A methionine on a helix of the target, a proteinase inhibitor from the palm family (Arecaceae), lies in the middle of the site covered by this 94-residue minibinder. All structures and outcomes here are computed rather than measured, with each effect judged by comparing predicted interfaces.

Target sequence: MGNYCSRSPDPHGDGCLGKKAWPELVGKKAEVAVMTIQSENSRIDNIAVVREKPPGLHEVQCCNRVFLVVDAENTVVETPSIG

Starting binder: SLSPAEKKTQFWLYFFRFYRAARAGKDTKRAERLLKRAKNFLSPKLRKVAKIGFKLDKYSKKKNRKKFNKQFKKLKKLGKSDESSANLVKLMEQ

Folding the sequences together gives this model.
Amino acid sequence: MGNYCSRSPDPHGDGCLGKKAWPELVGKKAEVAVMTIQSENSRIDNIAVVREKPPGLHEVQCCNRVFLVVDAENTVVETPSIG
Amino acid sequence: SLSPAEKKTQFWLYFFRFYRAARAGKDTKRAERLLKRAKNFLSPKLRKVAKIGFKLDKYSKKKNRKKFNKQFKKLKKLGKSDESSANLVKLMEQ
């Protein structure tokens, strides 16, 4: 019910519902960010904390996933968003 | 290997899965098992947060408001010195 991964711009008929991006979390520590994201969109159950998004660029967009890009100090450096 | 900051972030990811299930009145056993298997990277403070969380869930399900409130006060006390615990308290009060 809203946990969709798709290569097309029309994911499985449901679309990505709820808040999709958290620009206000840039500069926050990752641990605070993961709590905020999960509390503000209950459909998010896959937060991948990474130093950079995966090589080869994930071709699949997932409504339940956020890549949380952090620096060496575990501080969020890019706007977290559904993908 | 994970840095101390990465270990804290992983704890809160797993703990929040437990928290969400507990808040919804759902089964928490899987999420509890995941947290317990993460034992080797829990600091004493994070272990205390986990124990308080497990007791909050237990007393909520038993409808024991007095013991629930006692455990919640302990969490508030931790939140005075820990931003992540303070954030959890804020979320629970919403």
């Amino acid at each position: 019910m809203g946990n969709y991964c798709s290569r097309s711009p029309d994911p499985h008929g449901d679309g990505c519902l709820g808040k999709k991006a958290w620009p206000e979390l840039v500069g926050k520590k990752a641990e605070v960010a993961v709590m905020t994201i999960q509390s503000e969109n209950s459909r998010i159950d896959n937060i991948a904390v990474v130093r950079e998004k995966p090589p080869g660029l994930h071709e699949v967009q997932c409504c339940n996933r956020v890549f949380l890009v952090v620096d060496a100090e575990n501080t969020v450096v890019e706007t977290p968003s559904i993908g | 290997s994970l840095s101390p900051a990465e270990k804290k972030t992983q704890f809160w990811l797993y703990f929040f899965r437990f928290y969400r299930a507990a808040r919804a009145g759902k089964d928490t056993k899987r999420a509890e098992r995941l947290l317990k298997r993460a034992k080797n990277f829990l600091s004493p403070k994070l272990r205390k947060v986990a124990k308080i969380g497990f007791k909050l869930d237990k007393y909520s399900k038993k409808k024991n408001r007095k013991k629930f409130n006692k455990q919640f006060k302990k969490l508030k006390k931790l939140g005075k010195s820990d931003e992540s615990s303070a954030n959890l308290v804020k979320l629970m009060e919403q």

That methionine is Met35, and it meets Trp12 and Phe16 from the binder's first helix and Leu88 and Leu91 from its fifth. Polar contacts lie around this cluster: binder Lys8 forms a salt bridge with target Glu31, Ala5 and Thr9 hydrogen-bond to target Asn74, and Arg17 and Arg20 reach the target's backbone. Each mutant is built from, and compared with, the best design so far, called the baseline.

## Mutant 1: T9N and F16Y

Together, T9N and F16Y are predicted to weaken binding. In the baseline, Thr9 rests against target Ala30 while bonding to Asn74, and Phe16 lies across target Met35, Gln38 and Ser39. The mutant cannot be placed reliably on the target. Losing threonine's methyl group or adding a hydroxyl to the ring could each spoil a close fit, but their effects cannot be separated.

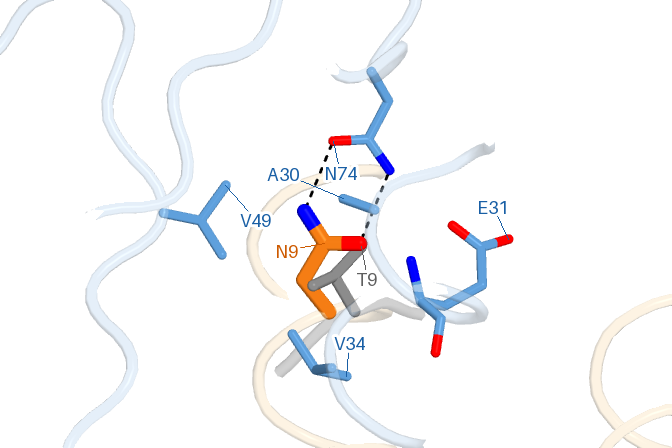
T9N near target Ala30, Val34 and Asn74, with the old side chain in gray, the new one in orange and target residues in blue. In every panel, a dashed line is a polar contact in that particular model; some don't hold up in repeat predictions, and the text doesn't count them.

## Mutant 2: L13A and N87K

With L13A and N87K, predicted binding is reduced. Binder Leu13 sits against target Val34 and Ile47, while Asn87 only grazes target Val32, Met35 and Thr36. The new contacts are uncertain. Alanine may leave a hydrophobic patch uncovered, or lysine may bring an unwelcome charge close to Met35.

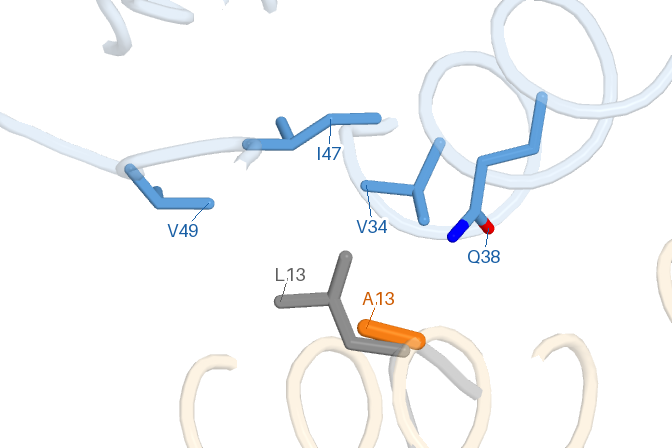
L13A beside target Val34, Gln38, Ile47 and Val49.

## Mutant 3: F16H and S84F

The replacements F16H and S84F are predicted to destabilize the complex greatly, and no dependable binding mode emerges. Histidine offers target Met35 a smaller, more polar ring than Phe16 does. At position 84, a bulky phenylalanine cannot make serine's hydrogen bond to target Glu31. Either change could be responsible.

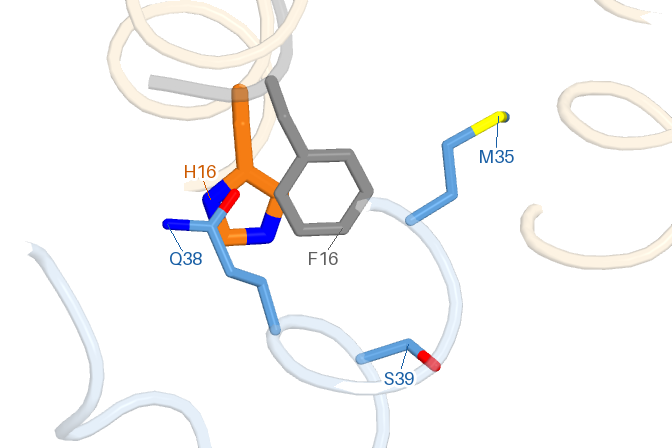
F16H with target Met35, Gln38 and Ser39.

## Mutant 4: N87Q

N87Q leaves predicted binding essentially unchanged. Glutamine is one methylene longer than asparagine, and it settles against target Met35, which Asn87 only brushes. The closer contact brings no evident benefit, so the baseline keeps asparagine.

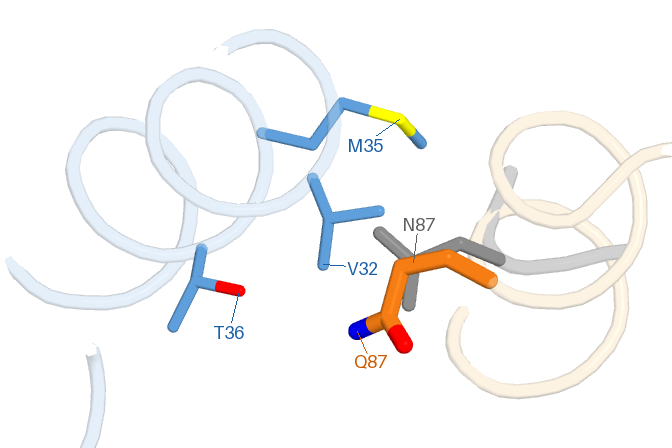
N87Q next to target Val32, Met35 and Thr36.

## Mutant 5: T9K

T9K is predicted to impair binding severely. The compact Thr9 both touches target Ala30 and hydrogen-bonds to Asn74, whereas the lysine mutant has no well-defined position on the target. A long, charged side chain probably cannot do both jobs at such close range.

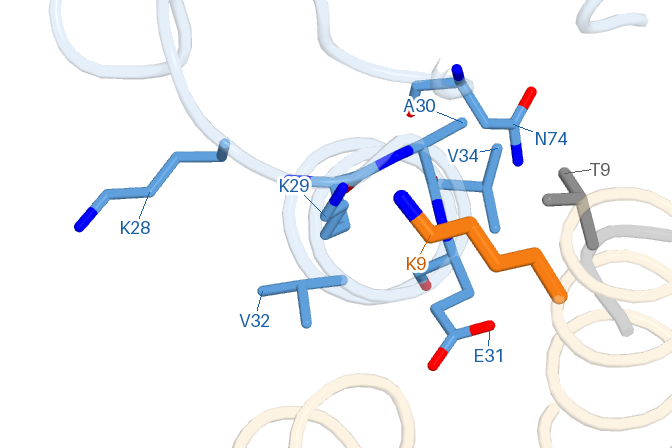
T9K laid onto the earlier design's pose, near target Ala30, Glu31 and Asn74.

## Mutant 6: A24P

A24P is predicted to stabilize the complex, and it joins the baseline. Neither alanine nor proline keeps up a contact with the target from this binder loop. Elsewhere, Arg17 now leans on target Gln38 and Asp45, and Asn87 on target Val32, while Arg20 no longer rests on target Ser42 and Ser84 loses its bond to target Glu31. Proline restricts the backbone, so it may act by stiffening the loop and adjusting how the first helix sits.

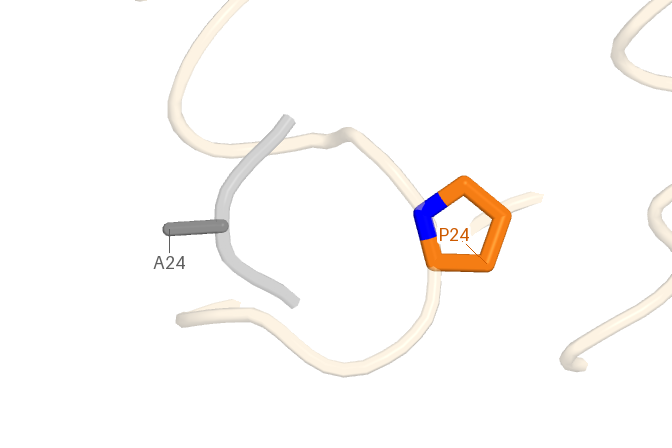
A24P with the old binder laid onto the new pose and no target residue close enough to draw.

## Mutant 7: S84D

Predicted binding drops sharply with S84D. Binder Ser84 now only skims target Glu31 and Met35, but a lightly used position can still be sensitive to charge. Aspartate would put a carboxylate near that of Glu31, making repulsion a likely cause, though the mutant's placement is too uncertain to confirm it.

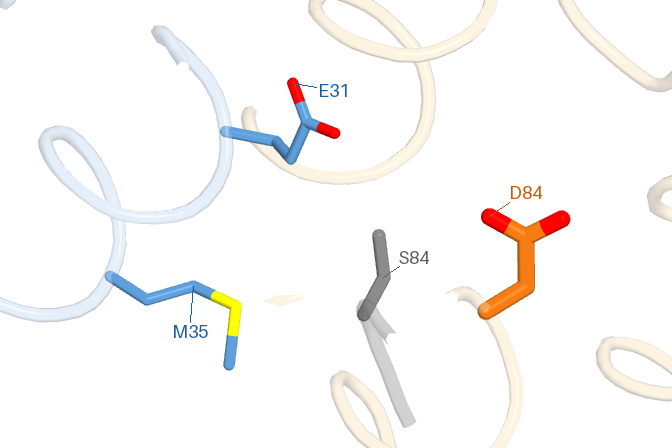
S84D beside target Glu31 and Met35.

## Mutant 8: R17Y and R20T

Combining R17Y with R20T is predicted to weaken binding greatly. The baseline's Arg17 hydrogen-bonds to the backbone of target Asp45, and Arg20 to that of Gln38. Arginine suits backbone carbonyls because it carries several hydrogen-bond donors on a long, flexible arm. The mutant finds no reliable fit, perhaps because tyrosine is too rigid, threonine too short, or both.

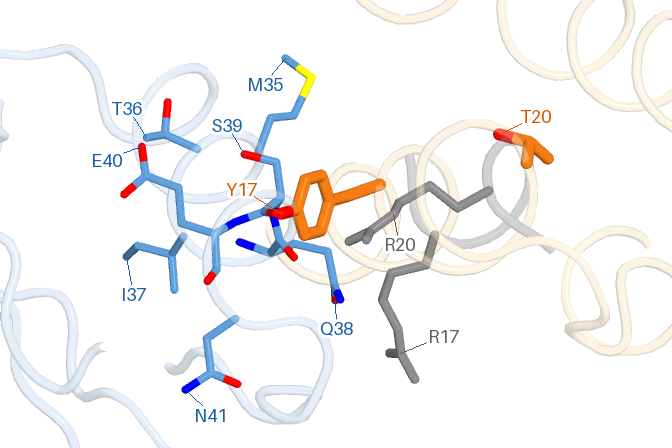
R17Y and R20T laid onto the earlier design's pose, along target Met35 through Asn41.

## Mutant 9: K39L

K39L is predicted to destabilize the complex badly. Binder Lys39 lies in the second helix and has no lasting contact with the target, yet the mutant's docking becomes uncertain. The contacts do not explain this result.

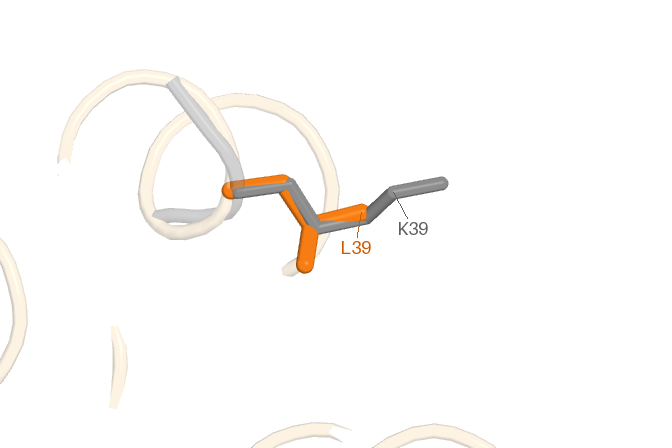
K39L laid onto the earlier design's pose, with no target residue near enough to show.

## Mutant 10: L13W

With L13W, predicted binding is much reduced. Binder Leu13 fits against the branched side chains of target Val34 and Ile47. Tryptophan is also hydrophobic, but its broad, rigid ring may be too large for that space. No trustworthy arrangement emerges to show where it would go.

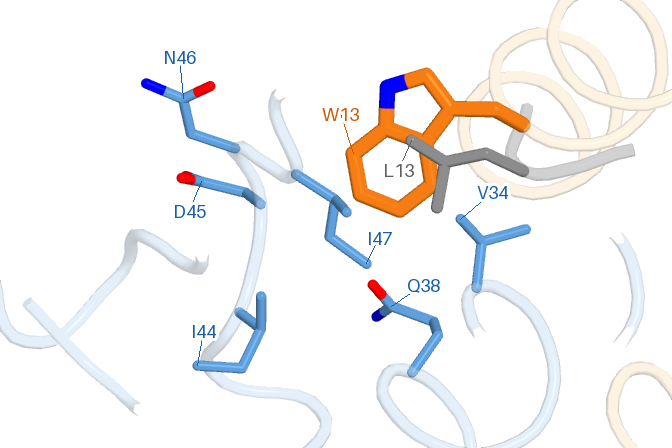
L13W among target Val34, Gln38, Asp45 and Ile47.

## Mutant 11: L2M

L2M is predicted to improve binding and is carried forward alongside A24P. Position 2 is in a loop at the binder's N-terminus, where neither leucine nor methionine consistently touches the target. The contacts offer no clear reason for the gain.

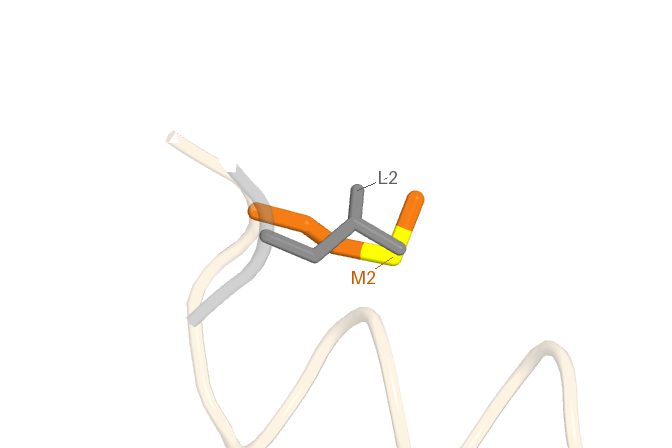
L2M, with no target residue close enough to draw.

## Mutant 12: L91S

The replacement L91S is predicted to impair binding heavily. Leu91, in the binder's fifth helix, is part of the hydrophobic cover over target Met35. Small, polar serine would probably open a gap there, although the mutant's own contacts cannot be assigned with confidence.

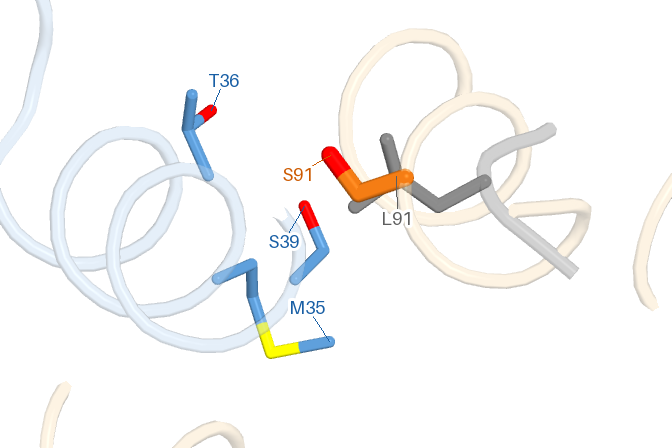
L91S facing target Met35, Thr36 and Ser39.

## Mutant 13: L13K

L13K is predicted to weaken binding sharply. In this baseline, Leu13 touches target Val34, Gln38 and Ile47, and with lysine the binder has no convincing placement. Bringing a charge onto a largely nonpolar patch may be costly, at least with the rest of the binder as it stands.

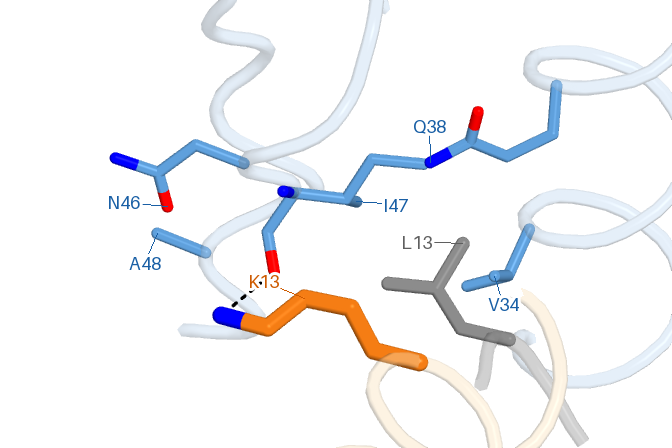
L13K near target Val34, Gln38 and Ile47.

## Mutant 14: S84D

S84D, now on the baseline containing Met2, is again predicted to destabilize the complex greatly. Ser84 still lies at the edge of target Glu31 and Met35, and the aspartate mutant again lacks a reliable fit. The repeat is consistent with repulsion between neighboring acids.

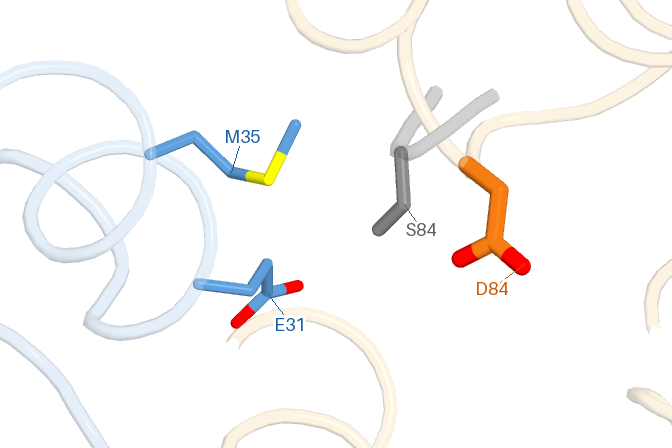
S84D with target Glu31 and Met35.

## Mutant 15: T9L

Predicted binding falls steeply with T9L. By now, binder Thr9 nestles among target Ala30, Glu31, Val34 and Val49 while bonding to Asn74. Leucine might seem suited to the nonpolar neighbors, but it is larger and has no hydroxyl, and its contacts remain unresolved. Taken with the asparagine and lysine mutants, this suggests that the site needs threonine's combination of small size and hydrogen bonding.

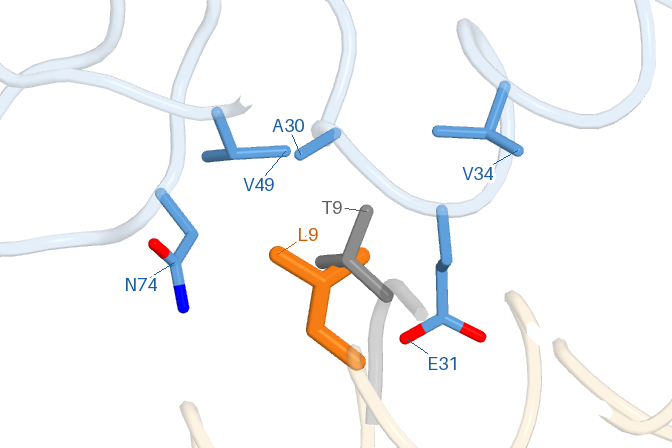
T9L among target Ala30, Glu31, Val34, Val49 and Asn74.

## Mutant 16: L91W

L91W is predicted to impair binding severely. Where leucine touches target Met35, tryptophan lies against Ser39 instead. Binder Arg20 regains its contact with target Ser42, and Glu83 forms a salt bridge with target Lys28, but these additions evidently do not compensate. Both serine and tryptophan fare poorly here, which points to a need for a medium-sized hydrophobic side chain on Met35.

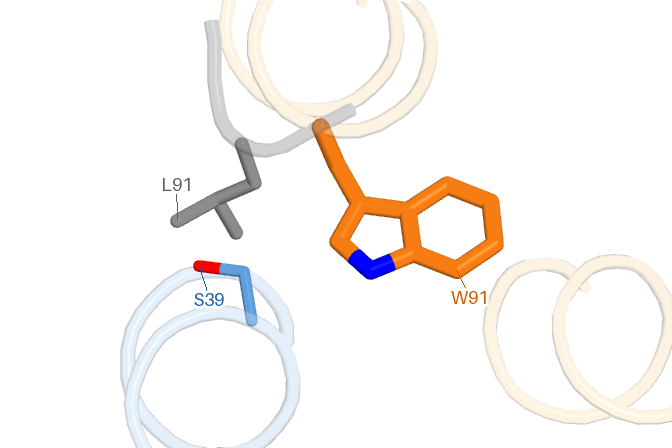
L91W beside target Ser39, with the old binder laid onto the new pose.

## Mutant 17: W12Y and Y19V

When W12Y is paired with Y19V, predicted binding is greatly reduced. Binder Trp12 spans target Glu31 and Met35, while the smaller tyrosine keeps only Met35. Position 19 has no persistent target contact either way. Thr9 gains a hydrogen bond to the backbone of target Glu31, but Arg17 stops resting on target Gln38 and Leu91 leaves Met35. Thinner packing is a plausible cause, though an indirect effect of Y19V cannot be excluded.

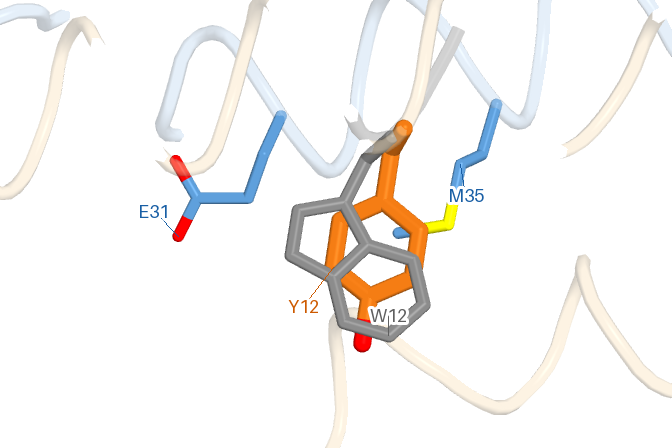
W12Y against target Glu31 and Met35.

## Mutant 18: L13K and K36T

L13K and K36T together are predicted to strengthen binding, and both enter the baseline. Lys13 keeps leucine's contact with target Val34, gives up Ile47, and engages Gln38 through a backbone hydrogen bond. Binder Thr9 no longer rests on target Glu31. Position 36, in the binder's second helix, makes no sustained target contact as either lysine or threonine.

L13K alone is predicted to be very damaging on the same baseline, so K36T makes the difference when Lys13 is present. The contacts do not reveal why. Removing one positive charge might offset adding another, but K36T is never tested alone, and whether Lys13 itself helps is unknown.

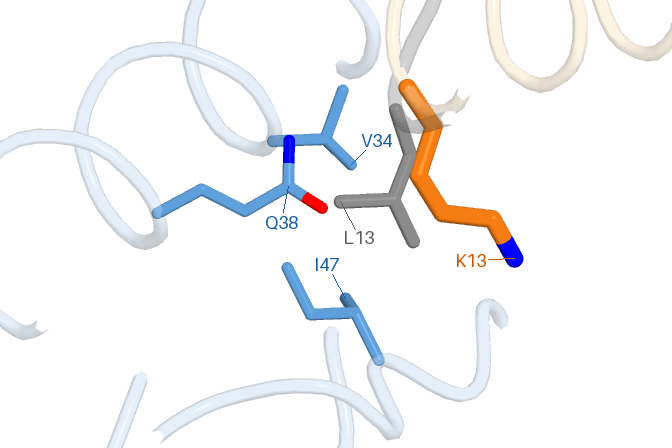
L13K with target Val34, Gln38 and Ile47.

## Mutant 19: N87L

N87L is predicted to weaken binding, so asparagine stays. Binder Asn87 now lies against target Val32 and Met35, and leucine touches the same residues, which leaves the loss unexplained. Hydrophobic neighbors do not guarantee that a more hydrophobic side chain will help.

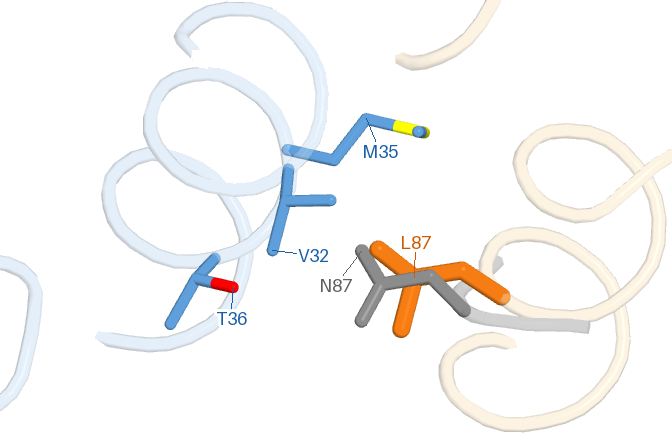
N87L beside target Val32, Met35 and Thr36.

## The final design

The best design overall is mutant 18, which carries L2M, L13K, A24P and K36T. Its predicted binding is greatly improved over the start, and its interface is modelled with confidence.

Final binder: SMSPAEKKTQFWKYFFRFYRAARPGKDTKRAERLLTRAKNFLSPKLRKVAKIGFKLDKYSKKKNRKKFNKQFKKLKKLGKSDESSANLVKLMEQ

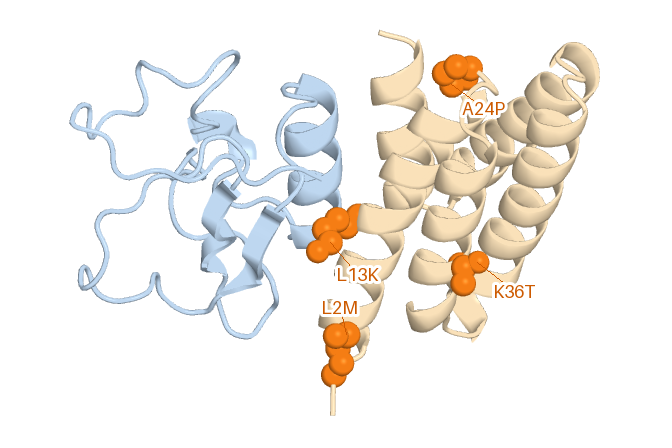
The whole final complex, with the target in pale blue, the binder in pale orange and the side chains that differ from the start as orange spheres.

## What this target wants

The predictions favor a fitted hydrophobic cover for target Met35, with aromatic Trp12 and Phe16 on one binder helix and Leu88 and Leu91 on another. The evidence is most direct at position 91, where serine and tryptophan are both costly. The aromatics are only changed in pairs of replacements, and Leu88 is untested.

Around that core, they favor a small, hydrogen-bonding threonine at binder position 9 for target Asn74, and long donors, Arg17 and Arg20, for the target backbone at Asp45 and Gln38. The salt bridge from binder Lys8 to target Glu31 persists, though it too is untested. Position 13 appears to need an aliphatic stretch against target Val34, supplied by leucine, or by lysine when Thr36 accompanies it. Asparagine is sufficient at position 87, where glutamine is about neutral.

The predictions argue against larger side chains at binder position 9, tryptophan at 13, leucine at 87 and aspartate at 84, next to target Glu31. Positions away from the interface matter as well: the favored design keeps Lys39 and gains Met2, Pro24 and Thr36, none of which holds a steady contact with the target.